Reading a nanobody interface on a cyanobacterial nucleotidyl transferase domain

An aspartate stands on a strand of this target, with other acidic residues nearby, a run of hydrophobic residues following it and a helix alongside. The target is a polymerase nucleotidyl transferase domain-containing protein from Cyanobacteriota, and the binder is a nanobody of 122 residues. All structures and outcomes here are a model's predictions, and none has been checked by experiment.

Target sequence: MEGSCPPTTSTVAAIRRRKRDQRIVLLRQQASALLMDHPNAHLWLFGSWARGDWDAFSDVDLLAIAPSRGEANRLAEAVLEAGMADDVLALSDQEWQERRTGDDPYWRAIGRDALRLSQP

Starting nanobody: QVQLQESGGGLVQAGGSLRLSCAASGTISRFRSMGWYRQAPGKEREFVATISRSGFTAYADSVKGRFTISRDNAKNTVYLQMNSLKPEDTAVYYCAVSRYMSYYDLDTVDYWGQGTQVTVSS

Computed backbone of the complex, before any changes:
Amino acid sequence: MEGSCPPTTSTVAAIRRRKRDQRIVLLRQQASALLMDHPNAHLWLFGSWARGDWDAFSDVDLLAIAPSRGEANRLAEAVLEAGMADDVLALSDQEWQERRTGDDPYWRAIGRDALRLSQP
Amino acid sequence: QVQLQESGGGLVQAGGSLRLSCAASGTISRFRSMGWYRQAPGKEREFVATISRSGFTAYADSVKGRFTISRDNAKNTVYLQMNSLKPEDTAVYYCAVSRYMSYYDLDTVDYWGQGTQVTVSS
């Protein structure tokens, strides 16, 4: 019988992975549209959606990254105005790089798990 | 129309602890980030700690490991637990709210509290 498939946690995991992938596709489409007005800026997903341990009540957490703090702040405002995220952190490129590679294990974990929503 | 009320400041000896509180009221639904800043006499106001609505935290390097920020979203209240206090922590501490977290950038703060004095004696 070719159709024998074990039911289990592997089926649940596949459903969860598809839902996460669909959410990320939507976020990337939204990011592409928003970033047309923010040159050299980037959006990153972090938190539970980026890690994969999300639930139905999990916030969408984004990093708004740009060459300067002012540019990053403007992007963060635009993200909130668009209703794209529940929390936004605004950092300059240099601040983001320093946090990702520094000695703080909290920020190193964020840097490890974050998913870029803008094209590389 | 946001009102911030700090409490918990005072005089404490070095090595001691204080817990600051700040209750927010008014039209606060869009202000998702709450935090603490401080200003010593003759110095610029500086970032201490911030917490997002989802509980995401950031700290100044000078207080990391000694201070803990927390919040009660039902009460719109932010707390700062300050342990192992040093004389250099002496300052007026200001509660702040903003629409988003912007690490170290005072210009993104939308409303400030009146401040509460913390004095750490040797």

Residues are numbered sequentially along each chain, without an antibody numbering scheme, so the aspartate is the target's Asp87. Each candidate carries one or two mutations in the nanobody and is compared with the parent, the best design up to that point.

What does Asp107Ser do? The binder's Asp107 lies in CDR3 and has no lasting contact with the target. The mutation is predicted to be neutral, and the parent stays. Serine makes no lasting contact either, which probably explains why removing the charge matters so little.

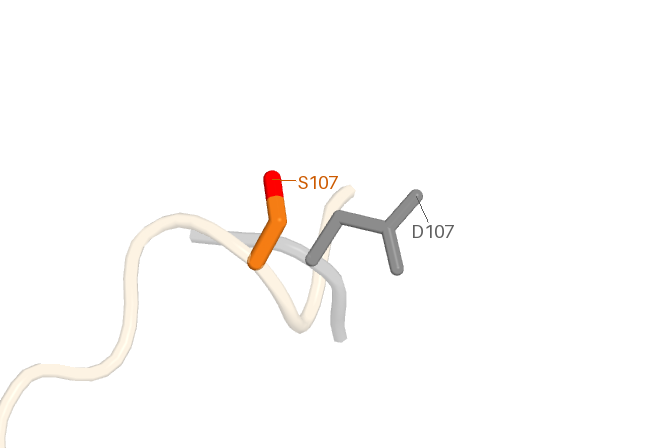
Asp107Ser has no target residue near enough to draw; close-ups show the old side chain in gray, the new one in orange and target residues in blue. These views use one predicted model apiece and draw its polar contacts as dashes; the text counts only contacts that most of the models share.

How does Ser52Phe fare? Ser52, in CDR2, rests against the target's Asp87 and hydrogen bonds to it. By the model, this candidate is far less likely to bind. It has no reliable bound structure, so its contacts cannot be read. Phenylalanine lacks a hydroxyl, and its ring probably crowds a carboxylate that prefers polar company.

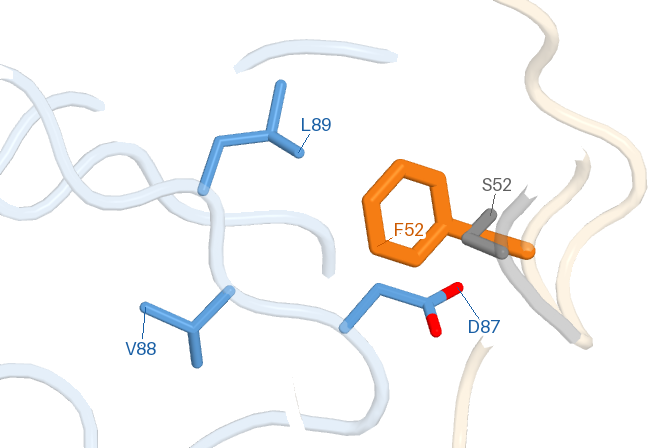
Ser52Phe is shown with the target's Asp87, Val88 and Leu89.

What happens when Ser54Arg is paired with Tyr103Lys? Ser54, in CDR2, touches the target's Asp59 and hydrogen bonds to Asp87 through both side chain and backbone. Tyr103, in CDR3, lies against the target's Leu91, Arg99 and Trp107. Computed binding goes down sharply, and the model cannot place the nanobody with confidence. Arginine suits aspartates in charge but may be too long here, while lysine gives up an aromatic ring and brings a positive charge toward the target's Arg99. Either mutation could be responsible.

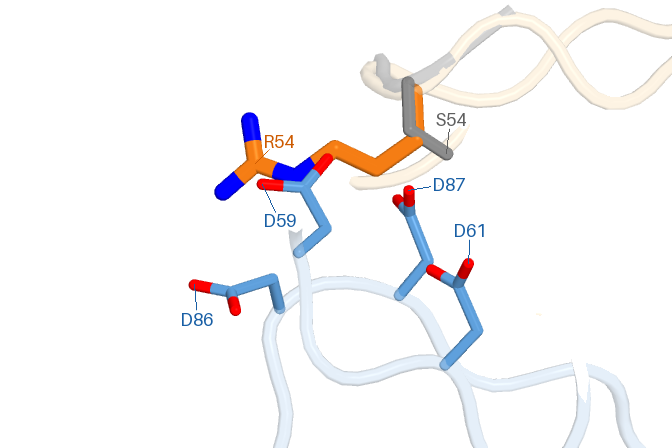
Ser54Arg, laid onto the parent's pose, is shown with the target's Asp59, Asp61, Asp86 and Asp87.

What about Tyr104Arg with Asp105Asn, both in CDR3? Tyr104 leans on the target's Arg69 and hydrogen bonds to its Arg99, while Asp105 hydrogen bonds to its Asn73. The pair is predicted to impair binding, and the docking becomes uncertain. Together the mutations make the loop more positive beside the target's arginines, so repulsion is plausible, though their separate effects are unknown.

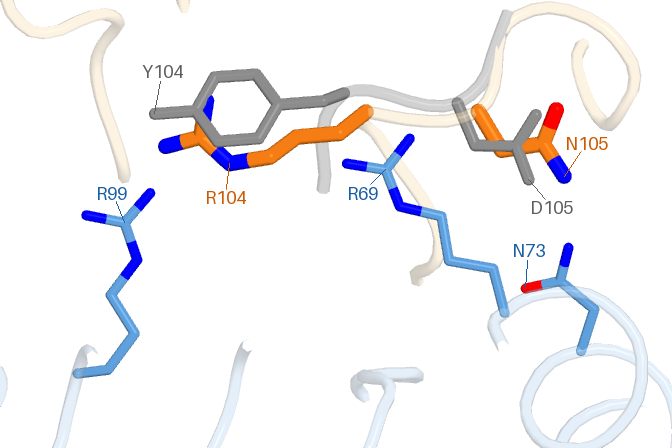
Tyr104Arg and Asp105Asn, laid onto the parent's pose, are shown with the target's Arg69, Asn73 and Arg99.

How does Ser52Phe behave alongside Tyr103Trp? This candidate replaces both the serine bonded to the target's Asp87 and the tyrosine lying on its Leu91, Arg99 and Trp107. The combination is predicted to be strongly deleterious, and no dependable complex emerges. Ser52Phe causes a large drop on its own, so we learn only that the tryptophan does not rescue it.

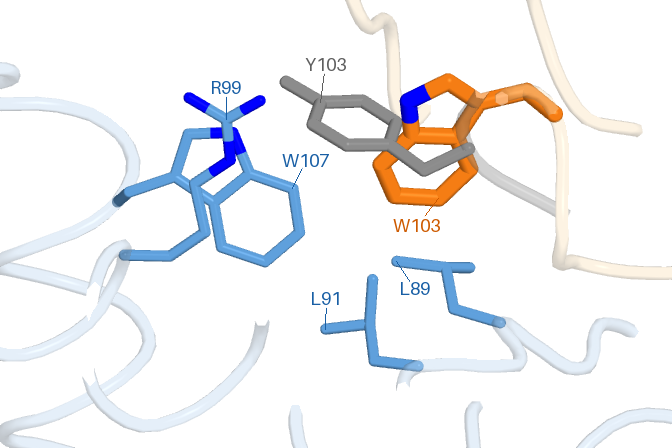
Tyr103Trp, laid onto the parent's pose, is shown with the target's Leu89, Leu91, Arg99 and Trp107.

What follows from Tyr100Gly? This CDR3 tyrosine fits between the target's helix, at Asn73, Ala76, Glu77 and Leu80, and its strand, at Val88 and Ala90. Computed binding goes down, and the nanobody's position is left in doubt. Glycine probably leaves empty the groove that the ring fills, and it may loosen the loop as well.

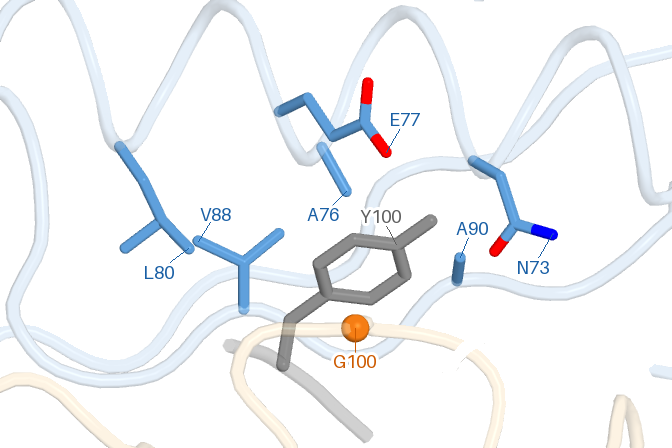
Tyr100Gly is shown with the target's Asn73, Ala76, Glu77, Leu80, Val88 and Ala90.

What does Ser52Pro make of the CDR2 site that touches and hydrogen bonds to the target's Asp87? The candidate is less likely to bind, by the model, though the drop is smaller than with phenylalanine. Its placement is again unreliable. Both replacements remove the hydroxyl, which suggests that the hydrogen bond matters, and proline may also strain the backbone.

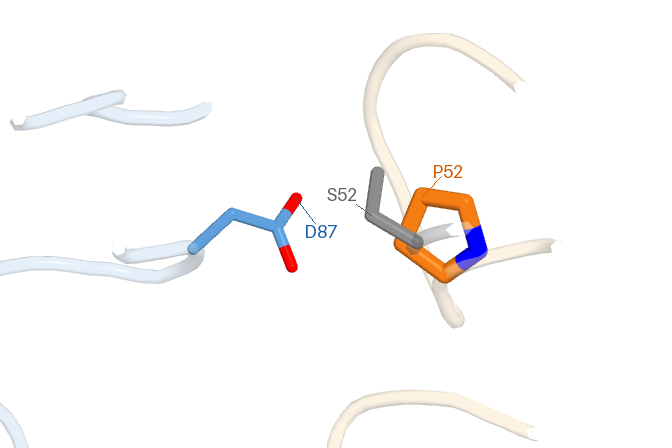
Ser52Pro is shown with the target's Asp87.

What is the effect of Met101Ser? Met101, in CDR3, pairs its backbone with that of the target's Val88 and Ala90, much as neighbouring strands do in a sheet, and its side chain covers Leu89. The mutation is predicted to impair binding, with no trustworthy structure to inspect. Serine can in principle make the same backbone bonds, so the likely loss is the hydrophobic cover that helps hold them in place.

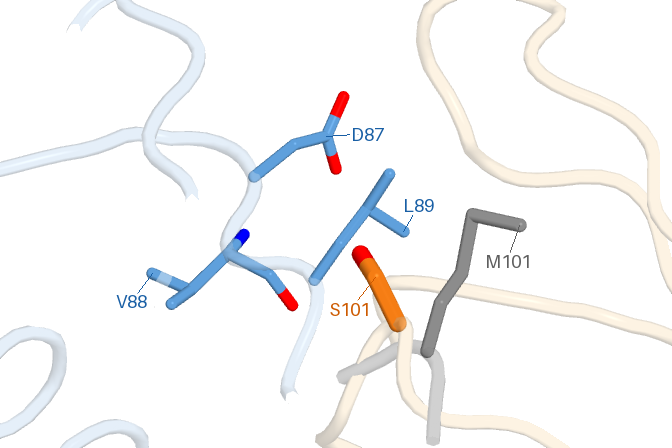
Met101Ser is shown with the target's Asp87, Val88 and Leu89.

How do Tyr100Arg and Ser102Gly fare together? In CDR3, Tyr100 fills the groove between the target's helix and strand, and Ser102 hydrogen bonds to the target's Asn73. The model rates this candidate less likely to bind and does not settle on a complex. Arginine might reach the target's Glu77, but it seems a poor substitute for a ring among mostly nonpolar side chains. Glycine also removes a hydroxyl, and the two effects cannot be separated.

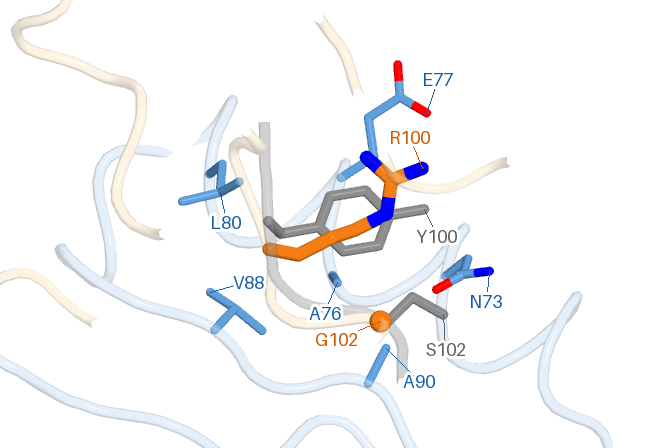
Tyr100Arg and Ser102Gly are shown with the target's Asn73, Ala76, Glu77, Leu80, Val88 and Ala90.

What does Ser54Asn do where the CDR2 serine touches the target's Asp59 and bonds to Asp87? Computed binding goes down steeply, and the bound arrangement is uncertain. Asparagine can donate hydrogen bonds too, but it is larger and holds its donor farther out. The acidic cluster seems to need a short side chain here, a reading that also fits the earlier candidate carrying arginine.

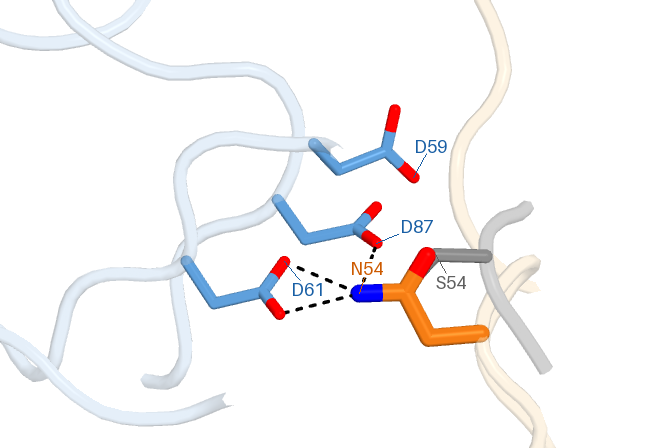
Ser54Asn is shown with the target's Asp59, Asp61 and Asp87.

What happens with Arg32Pro in CDR1? Arg32 lies against the target's Asp86 and hydrogen bonds to its backbone. The mutation is predicted to be deleterious, and the model offers no firm placement. Proline removes a long, positive hydrogen bond donor from beside an acidic surface and could also reshape the loop.

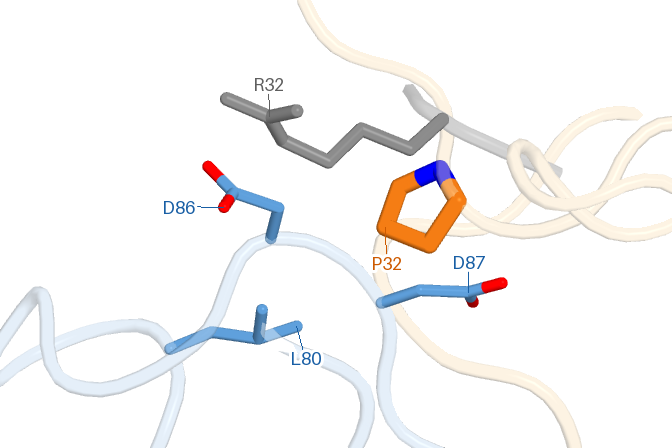
Arg32Pro is shown with the target's Leu80, Asp86 and Asp87.

What about Tyr104Gly, at the CDR3 tyrosine that leans on the target's Arg69 and bonds to its Arg99? This mutation is predicted to improve binding, and the candidate becomes the parent. Glycine only grazes Arg69, but contacts shift elsewhere. The binder's Arg32 gains salt bridges to the target's Asp59 and Asp87, and its Ser54 gains a hydrogen bond to Asp59, while its Phe56 leaves the target's Tyr106 and Ile110. Removing the ring may let the nanobody settle closer to the acidic cluster.

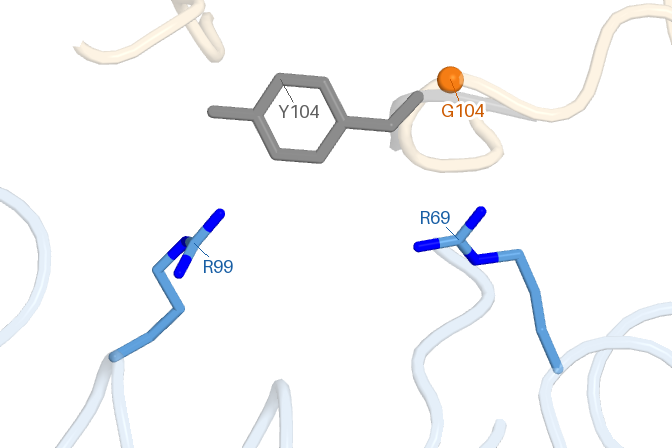
Tyr104Gly is shown with the target's Arg69 and Arg99.

How does this parent respond to Ser102Asn? The CDR3 serine hydrogen bonds to the target's Asn73. By the model, the candidate is much less likely to bind, and its docking is unreliable. Position 102 directly follows the residue that pairs with the target's strand, so there is probably little room for a larger side chain, even a polar one.

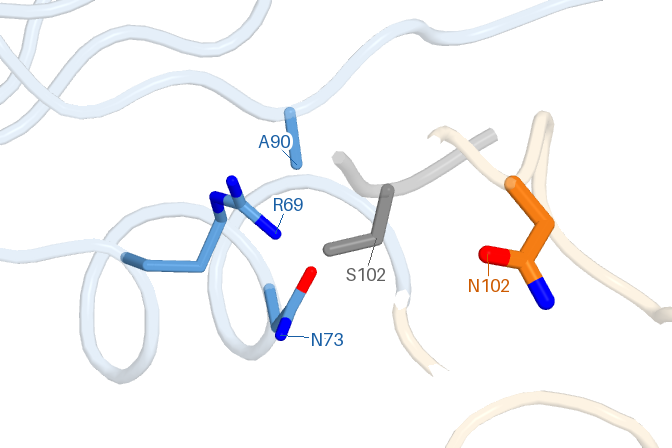
Ser102Asn is shown with the target's Arg69, Asn73 and Ala90.

What do Ala58Leu and Thr108Val do together? Ala58, in CDR2, has no persistent contact, and Thr108, in CDR3, just brushes the target's Asn73. Computed binding goes up substantially, and both mutations join Gly104 in the new parent. Leu58 reaches the target's Leu89 and Trp107, Val108 still only brushes Asn73, and the binder's Tyr103 gains contact with the target's Glu95. Burying more hydrophobic surface under the leucine is a plausible explanation, but neither mutation is tested alone, so the gain belongs to the pair.

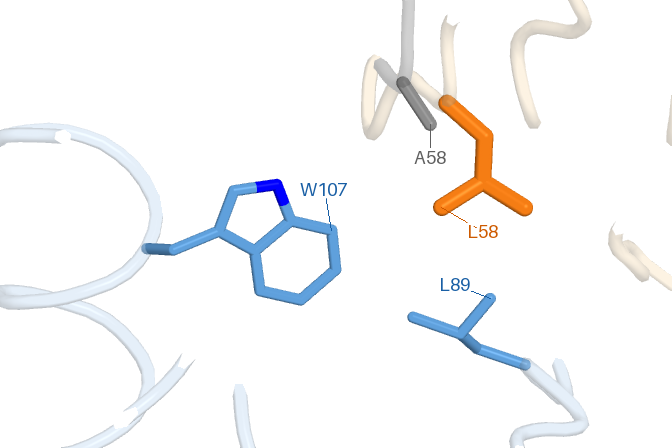
Ala58Leu is shown with the target's Leu89 and Trp107.

How does Thr57Pro fare with Tyr103Trp? Thr57, in CDR2, hydrogen bonds through its backbone to the target's Tyr106. In this parent, Tyr103 of CDR3 packs against the target's Arg69, Leu91, Glu95 and Arg99, bonding to Arg99 and, through its backbone, to Arg69. The pair is predicted to impair binding severely, so the parent stays. Pro57 touches Tyr106 without the hydrogen bond. Trp103 keeps the backbone bond and lies against the target's Arg99 and Trp107, but loses its other packing and the bond to Arg99. Losses at either position could explain the drop.

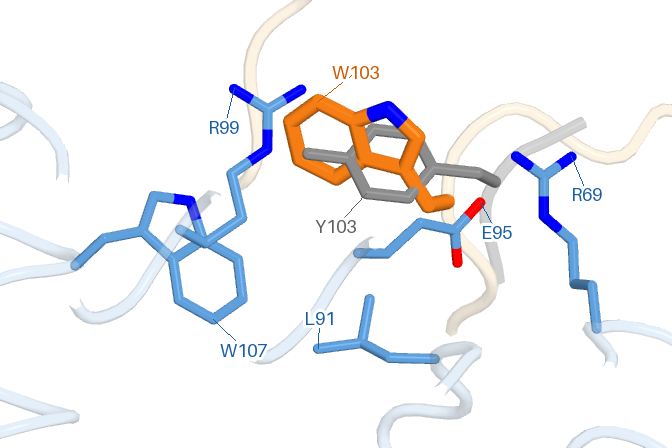
Tyr103Trp is shown with the target's Arg69, Leu91, Glu95, Arg99 and Trp107.

The best design carries Ala58Leu, Tyr104Gly and Thr108Val. The model is confident of its interface and rates it far more likely to bind than the starting nanobody.

Final nanobody: QVQLQESGGGLVQAGGSLRLSCAASGTISRFRSMGWYRQAPGKEREFVATISRSGFTLYADSVKGRFTISRDNAKNTVYLQMNSLKPEDTAVYYCAVSRYMSYGDLDVVDYWGQGTQVTVSS

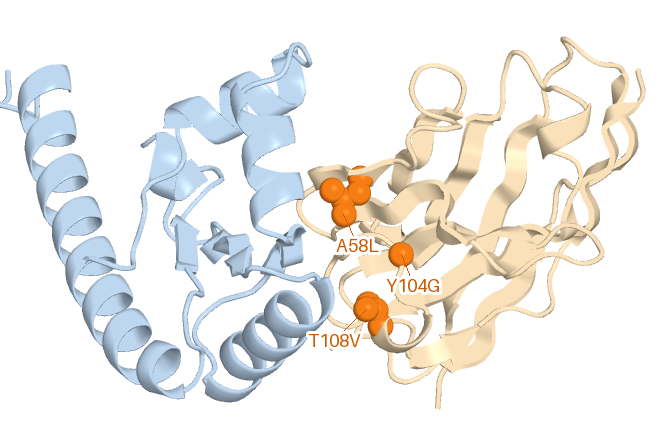
The final complex has the target in pale blue and the binder in pale orange, with side chains that differ from the start as orange spheres.

Against the target's acidic cluster of Asp59, Asp61, Asp86 and Asp87, the predictions favor a long, positive arginine at binder position 32 and a short serine donor at 54. They also favor serine at 52, although it shows no steady contact in the final complex. Along the target's strand and helix, they favor an aromatic Tyr100 in the groove, a hydrophobic Met101 over Leu89 with its backbone paired to the strand, and a small Ser102 bonded to Asn73.

Around this core, the preferred binder keeps Thr57 and Tyr103 with their hydrogen bonds, has glycine at 104, and places leucine at 58 against the target's Leu89 and Trp107, a choice tested only with Val108. The binder's Phe56 on the target's Phe46 and its framework Lys64 salt bridge to the target's Asp104 are present but untested. The predictions argue against enlarging the serines at 52, 54 and 102, trimming the side chains at 100 and 101, and putting proline at 32 or 52. With less certainty, they also discourage extra positive charge near the target's Arg69 and Arg99.